Designing a nanobody against a Gammaproteobacteria toxin

The target is a toxin, or possibly one domain of it, from a Gammaproteobacteria bacterium: MKGDGGGDQGDGKGESRSVKWRITVPARRDLAGIWPYTQLRWNAGQADRYLDLLTARIVWLAGNKNLWIVRDDIRDGLFCYGEGRHRIFFTETSGVLTVVRVLHERMDIKRYVK

The starting nanobody (VHH): QVQLQESGGGLVQAGGSLRLSCAASGSLSDYRVLGWYRQAPGKQRELVAVIAGERTMYADSVKGRFTISRDNAKNTVYLQMDSLRPEDTAVYYCNAILKSRMGEDYWGQGTQVTVSS

In silico complex, binder last:
Amino acid sequence: MKGDGGGDQGDGKGESRSVKWRITVPARRDLAGIWPYTQLRWNAGQADRYLDLLTARIVWLAGNKNLWIVRDDIRDGLFCYGEGRHRIFFTETSGVLTVVRVLHERMDIKRYVK
Amino acid sequence: QVQLQESGGGLVQAGGSLRLSCAASGSLSDYRVLGWYRQAPGKQRELVAVIAGERTMYADSVKGRFTISRDNAKNTVYLQMDSLRPEDTAVYYCNAILKSRMGEDYWGQGTQVTVSS
């Protein structure tokens, strides 16, 4: 019984609790563009609710690795998850979930994901 | 700056109820996502519930027993915990994401919940 809180993890899963998350500059630009598009298409209230939904999903993905869909067919180490009309693309390294793009479902994924 | 203060923790017998509060600085309309996490001794921190606008999401382990809600007039987010079990024993943390800074989150200091059998 010598797992310790400091040196090794001791639980057999190899990860700590919820992974941290961050959003790259390109992904922040993707998200920033969604609001005015949605506002013009519908209204400001629906744009806020949609951004709420997308952001809540990013938070949930960081806490729930079982939801991650592997997309190594596009790029080694890439994952995705669909929410609403968008797909959230992300990678994970050393316990940090990094959102790399948030693309509309009809966009050519290979053209915009690197 | 963003300040989050949890309260309402304490000792409760299994089967009991407790309501946690998270007082947030500013207006709740400034926040995109608010949530509750918990961490038991020697265990990994886990996501318990989130609220974003009208949407809520719950961990399977608490669904049906816990309810996240918000009171915009009091700038407070709540976690109502019913049918408590000893495995719910943990420090509970409030977490928030601002609408203006989607790449950052903020944490409260935590409140201890202890459920005795």

The site is mostly helical, running from the toxin's acidic Asp48 and Asp52 through Leu51, Thr55 and Ala56 to Val59 and Trp60, with Trp21 on a strand alongside. All three nanobody CDRs and some framework residues meet the toxin. Numbering is sequential along each chain, not by an antibody scheme.

All structures and outcomes here come from computed predictions of the interface, not from measurements. Each design mutates the parent, meaning the best nanobody so far, and is compared with it.

1. A52R replaces a CDR2 alanine that rests against the toxin's Asp52. It comes out far behind in the prediction and has no reliable pose. Arginine beside an aspartate sounds attractive, but there is probably too little room for it.

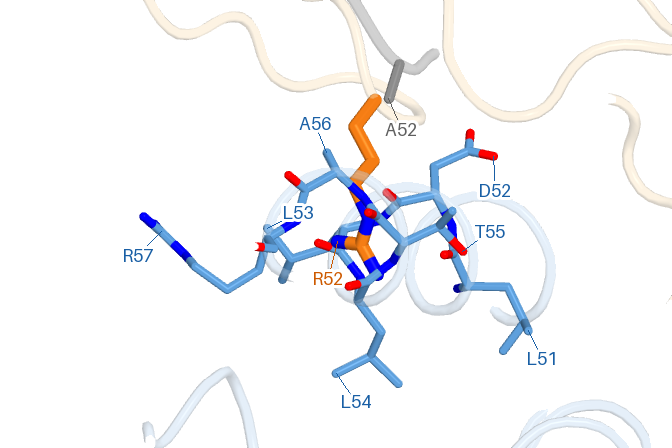
A52R laid onto the parent's pose, with the old side chain gray, the new one orange and toxin residues Leu51 through Arg57 blue. In every panel, a dashed line is a polar contact in that particular model; the text follows the consensus of the predictions, so the two can differ.

2. E54D shortens a CDR2 glutamate that has no consistent contact with the toxin. The mutation is expected to help, and this design becomes the parent. Asp54 finds no steady partner either, although the nanobody's Met102 now touches toxin Thr55. The local contacts don't explain the gain.

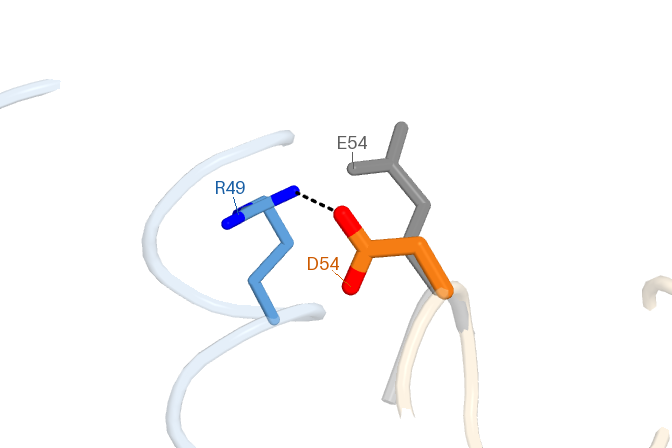
E54D beside toxin Arg49.

3. R32H changes a CDR1 arginine that forms salt bridges with toxin Asp48 and Asp52, hydrogen-bonds to the Asp48 backbone and lies along Leu51 and Thr55. The prediction puts it far behind. No dependable pose emerges, and histidine, shorter and mostly neutral, presumably lacks the reach and charge this acidic patch calls for.

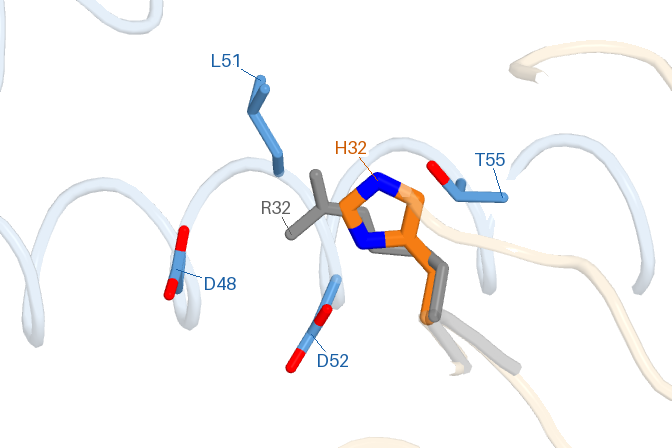
R32H with toxin Asp48, Leu51, Asp52 and Thr55.

4. M102I puts a branched side chain in CDR3, where methionine sits against toxin Leu31, Leu51 and Thr55. It comes out about level, so the parent stays. Isoleucine only grazes those residues, along with Trp21 and Ile23, suggesting that this hydrophobic patch tolerates a looser fit.

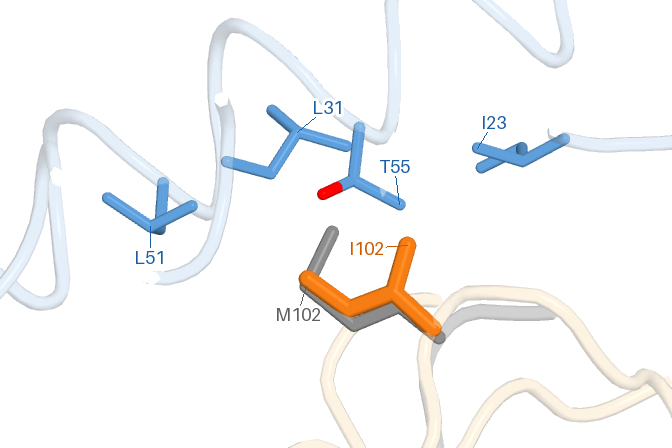
M102I among toxin Ile23, Leu31, Leu51 and Thr55.

5. G53W adds a large ring system at a CDR2 glycine that just brushes toxin Asp52. This design comes out far ahead in the prediction and is the new parent. Trp53 leans on toxin Arg49. Elsewhere, the nanobody's Arg55 gains a salt bridge to toxin Glu83, while its Arg32 loses the one to Asp48. The added contacts may be responsible, and replacing glycine may also steady the loop.

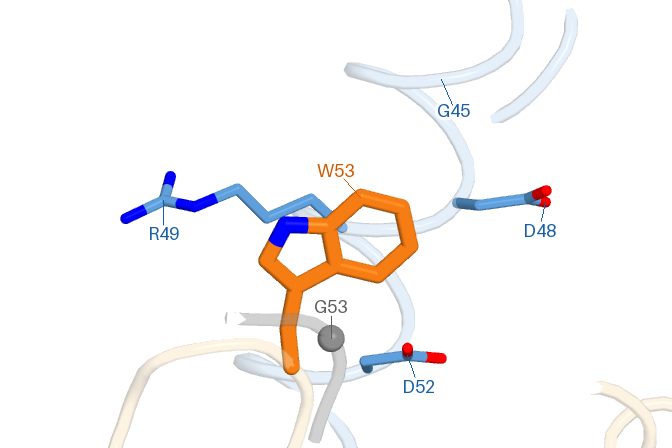
G53W near toxin Gly45, Asp48, Arg49 and Asp52.

6. R32L returns to the CDR1 arginine, which now lies against toxin Leu51, Asp52 and Thr55 and pairs its charge with Asp52. The mutation is expected to hurt badly, and the nanobody cannot be placed with confidence. As with histidine, the likely problem is the loss of a long, positive side chain.

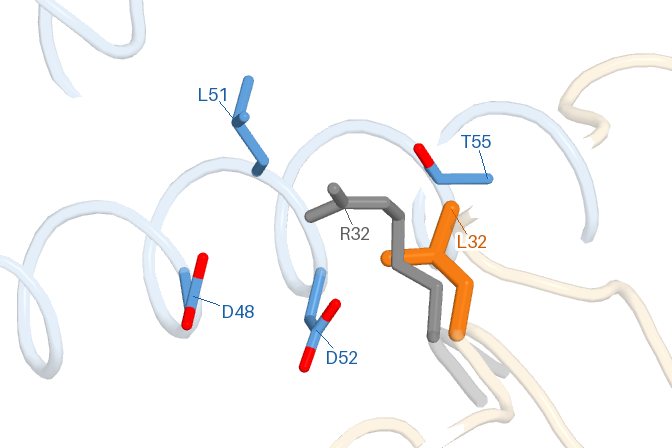
R32L with toxin Asp48, Leu51, Asp52 and Thr55.

7. I97F swaps in an aromatic ring for the CDR3 isoleucine that contacts toxin Trp21 and Thr55. It falls far behind in the prediction. There is no trustworthy pose to inspect, but the ring plausibly fits poorly in a space that suits isoleucine.

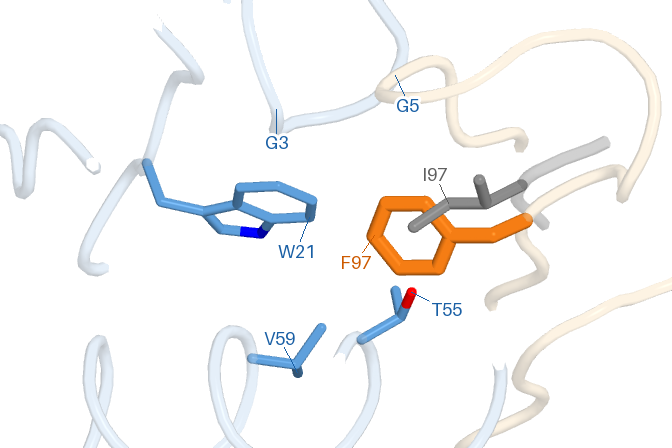
I97F with toxin Trp21, Thr55 and Val59.

8. V33T exchanges a methyl group for a hydroxyl in CDR1, where valine meets toxin Thr55 and Ala56. The design comes out far behind, with its pose uncertain. Since size hardly changes, the cost probably comes from burying a polar group in a nonpolar contact.

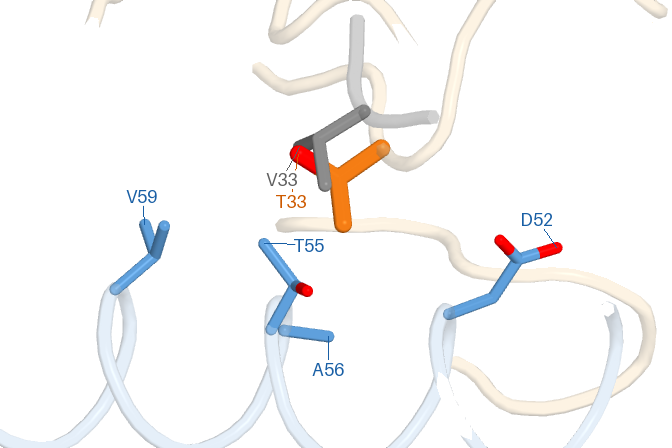
V33T facing toxin Asp52, Thr55, Ala56 and Val59.

9. D105F replaces a CDR3 aspartate that touches toxin Gly3 and Trp21 and hydrogen-bonds to the backbone of Asp4. This is expected to hurt a great deal. No convincing complex is modelled, so the cause could be the missing hydrogen-bond acceptor, the added bulk or both.

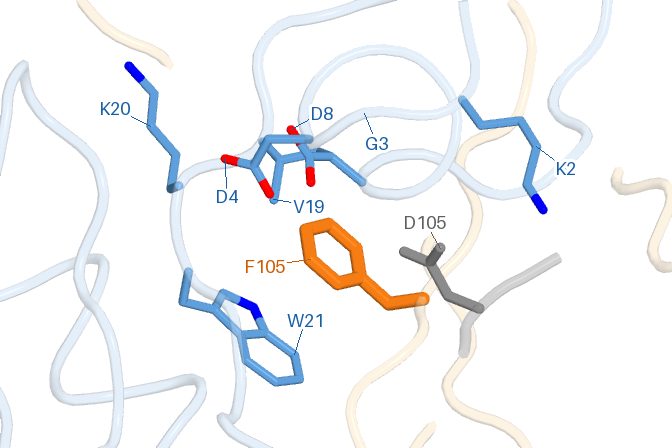
D105F with toxin residues including Gly3, Asp4 and Trp21.

10. D105S puts a small polar residue in place of that same aspartate, next to toxin Gly3, Asp4 and Trp21. It too lands far behind in the prediction. Serine makes only glancing contact with toxin Gly5. Bulk alone cannot explain both results, so the carboxylate itself seems to matter.

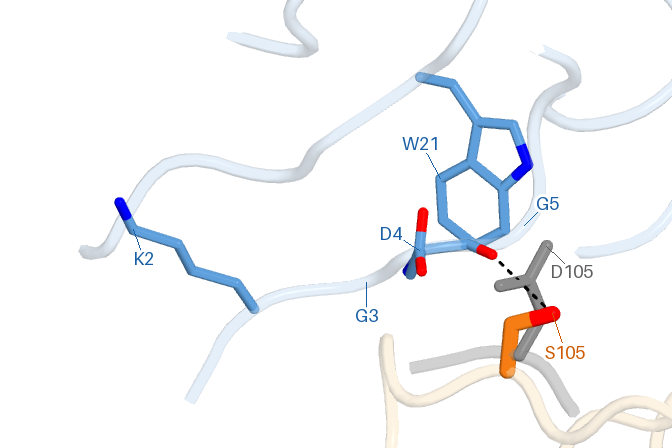
D105S with toxin Lys2 through Gly5 and Trp21.

11. A52V adds two methyl groups to the CDR2 alanine lying against toxin Asp52. The mutation is expected to hurt severely, and the complex has no reliable arrangement. Together with the arginine result, this suggests a gap that admits only a very small side chain.

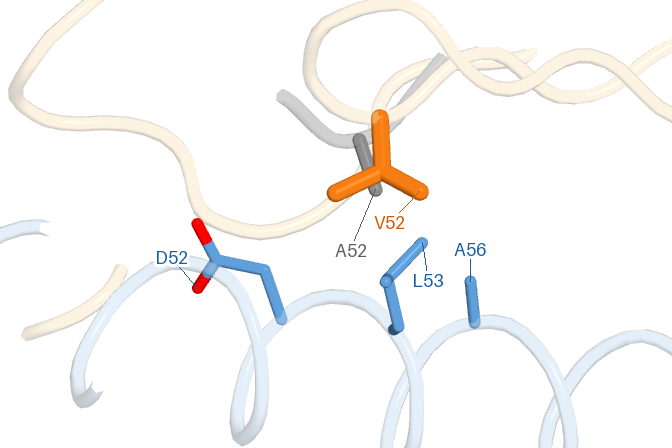
A52V facing toxin Asp52, Leu53 and Ala56.

12. K99Y puts a neutral aromatic residue in place of a CDR3 lysine that skims toxin Asp48 and Asp52. It trails the parent by a wide margin in the prediction, and its placement is uncertain. Charges attract without close packing, so the lysine may contribute more than its light contacts imply, though tyrosine's bulk could also interfere.

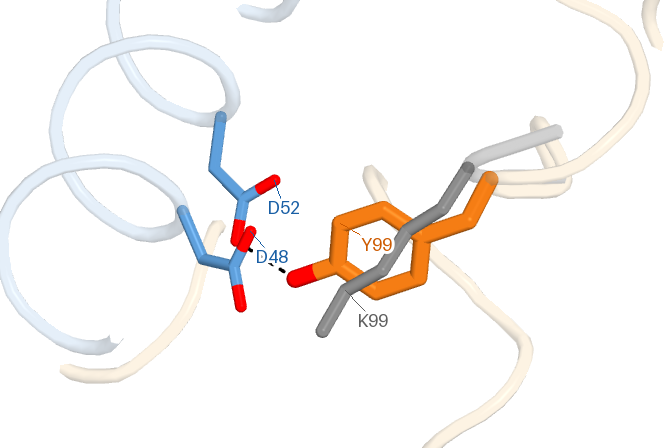
K99Y near toxin Asp48 and Asp52.

13. E104R reverses the charge of a CDR3 glutamate in light contact with toxin Lys2 and Trp21. The design comes out behind the parent. Arginine keeps only the faint Trp21 contact, and a weak attraction to Lys2 may have turned into repulsion.

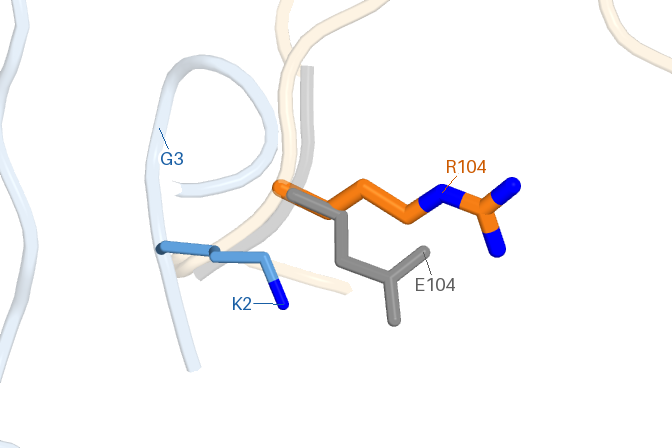
E104R near toxin Lys2 and Gly3.

14. V33I adds one carbon to the CDR1 valine that meets toxin Thr55 and Ala56. This is expected to hurt. Isoleucine keeps both contacts, but the nanobody shifts: its Arg32 stops packing against toxin Leu51 and Thr55, and its Ala52 leaves toxin Asp52, which now touches and hydrogen-bonds to nanobody Trp53. The extra carbon probably pushes neighboring contacts apart.

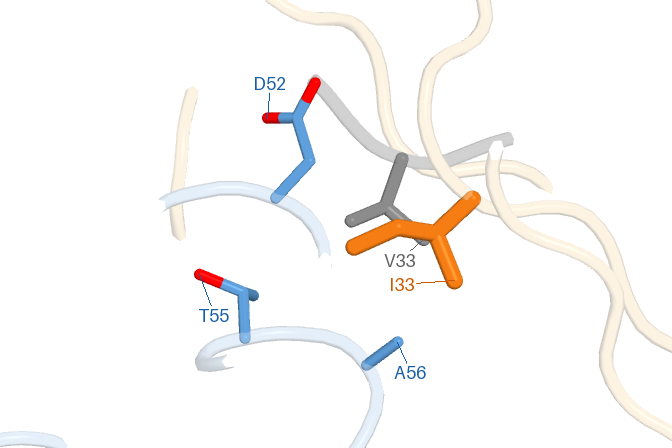
V33I facing toxin Asp52, Thr55 and Ala56.

15. G103R gives a long, positive side chain to a CDR3 glycine whose backbone hydrogen-bonds to that of toxin Lys2. The prediction places it behind the parent. Arg103 lies against toxin Met1 and Arg28, and its backbone now bonds to Gly3. Repulsion from Arg28 may outweigh the new packing.

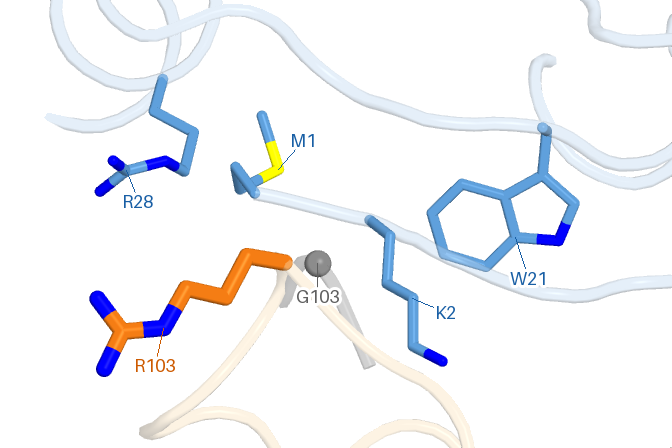
G103R with toxin Met1, Lys2, Trp21 and Arg28.

16. G103F puts an aromatic ring on the same glycine, the backbone partner of toxin Lys2. It comes out roughly even and is not carried forward. In a shifted pose, Phe103 contacts toxin Trp21, Ile23, Arg28, Leu31 and Thr55. Nanobody Tyr37 reaches toxin Val19 and nanobody Trp53 hydrogen-bonds to toxin Asp52, but nanobody Val50 loses toxin Trp60. The gains and losses seem to cancel.

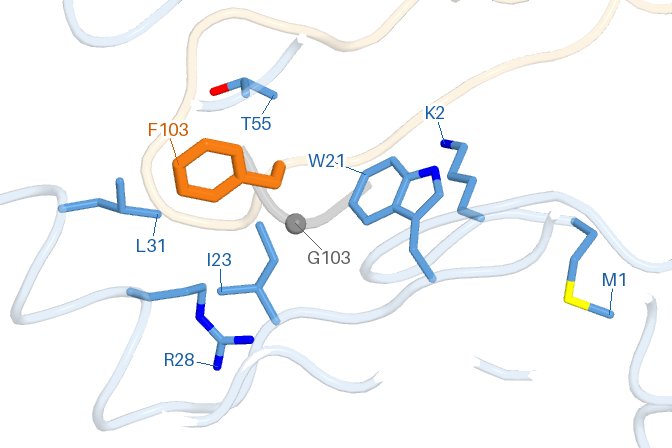
G103F among toxin residues including Trp21, Ile23, Arg28, Leu31 and Thr55.

17. I97M substitutes an unbranched, flexible side chain for the CDR3 isoleucine against toxin Trp21 and Thr55. The design comes out far behind in the prediction. Methionine keeps both partners, and nanobody Met102 gains contacts with toxin Ile23 and Arg28, but nanobody Asp105 loses toxin Trp21. The contacts hardly explain so large a drop; considering phenylalanine too, isoleucine's compact, branched shape may be what counts.

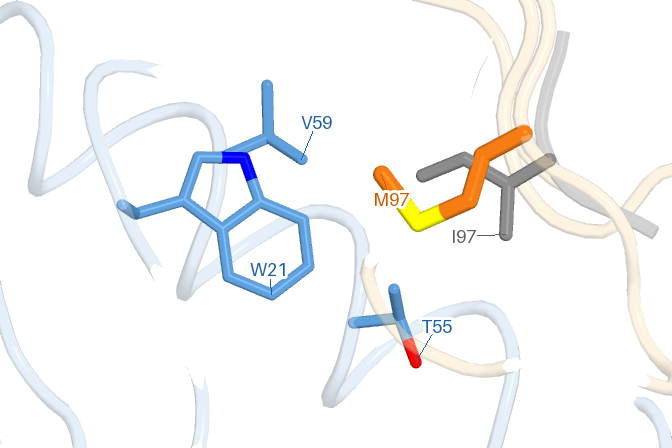
I97M with toxin Trp21, Thr55 and Val59.

18. Y58G removes the side chain of a CDR2 tyrosine that only brushes toxin Trp60. The prediction is essentially unchanged, so the parent stays. Glycine makes similarly faint contact with Trp60, suggesting that the ring adds little to the interface.

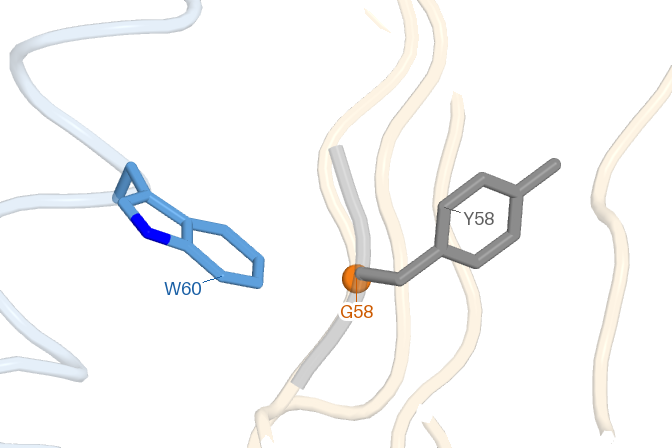
Y58G beside toxin Trp60.

19. W53S puts a small polar residue in place of the CDR2 tryptophan that leans on toxin Arg49. It comes out ahead in the prediction and becomes the parent. Serine touches both Arg49 and Asp52 of the toxin. The earlier gain therefore probably did not depend on the large ring: either residue may steady the loop relative to glycine, with serine fitting more closely.

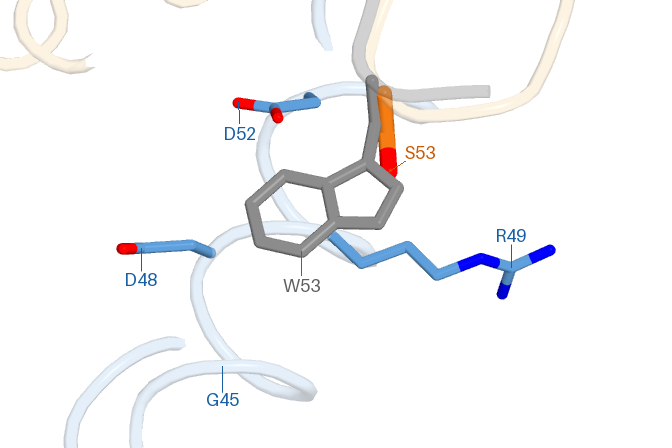
W53S near toxin Gly45, Asp48, Arg49 and Asp52.

Design 19 is the best overall, far ahead of the start in the prediction and with a confidently modelled interface. It carries just two mutations, G53S and E54D: QVQLQESGGGLVQAGGSLRLSCAASGSLSDYRVLGWYRQAPGKQRELVAVIASDRTMYADSVKGRFTISRDNAKNTVYLQMDSLRPEDTAVYYCNAILKSRMGEDYWGQGTQVTVSS

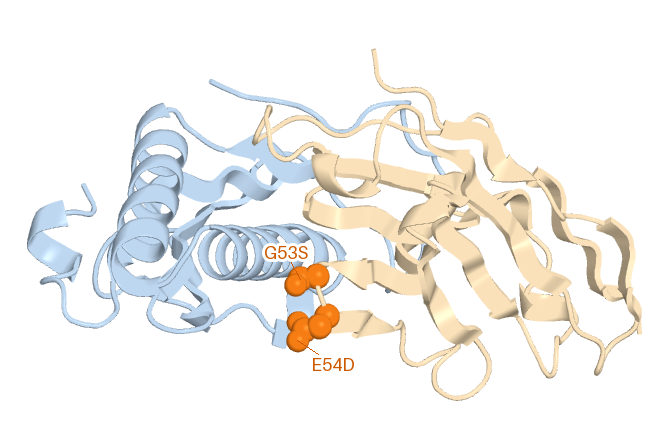
The final complex, with the toxin pale blue, the nanobody pale orange and the G53S and E54D side chains as orange spheres.

The predictions favor positive charge facing the toxin's Asp48 and Asp52. In the final model, nanobody Lys99 pairs with the first and Arg32 with the second. They also favor closely fitted nonpolar residues against that helix and toxin Trp21: alanine at nanobody position 52, valine at 33 and isoleucine at 97. Nanobody Leu47 and Met57 cover toxin Trp60, though neither is varied here.

The gains come in CDR2, where the predictions prefer a small polar residue at 53 and aspartate at 54, which ends up in a salt bridge with toxin Arg49. Next to them, nanobody Arg55 pairs with toxin Glu83. In CDR3 they favor keeping Asp105 and Glu104, while isoleucine at 102 or phenylalanine at 103 is tolerated without benefit. They argue against extra bulk at 33 or 52, a hydroxyl at 33, reshaping 97, removing the charge at 32, 99 or 105, and adding arginine at 103 or 104, near the toxin's own Arg28 and Lys2.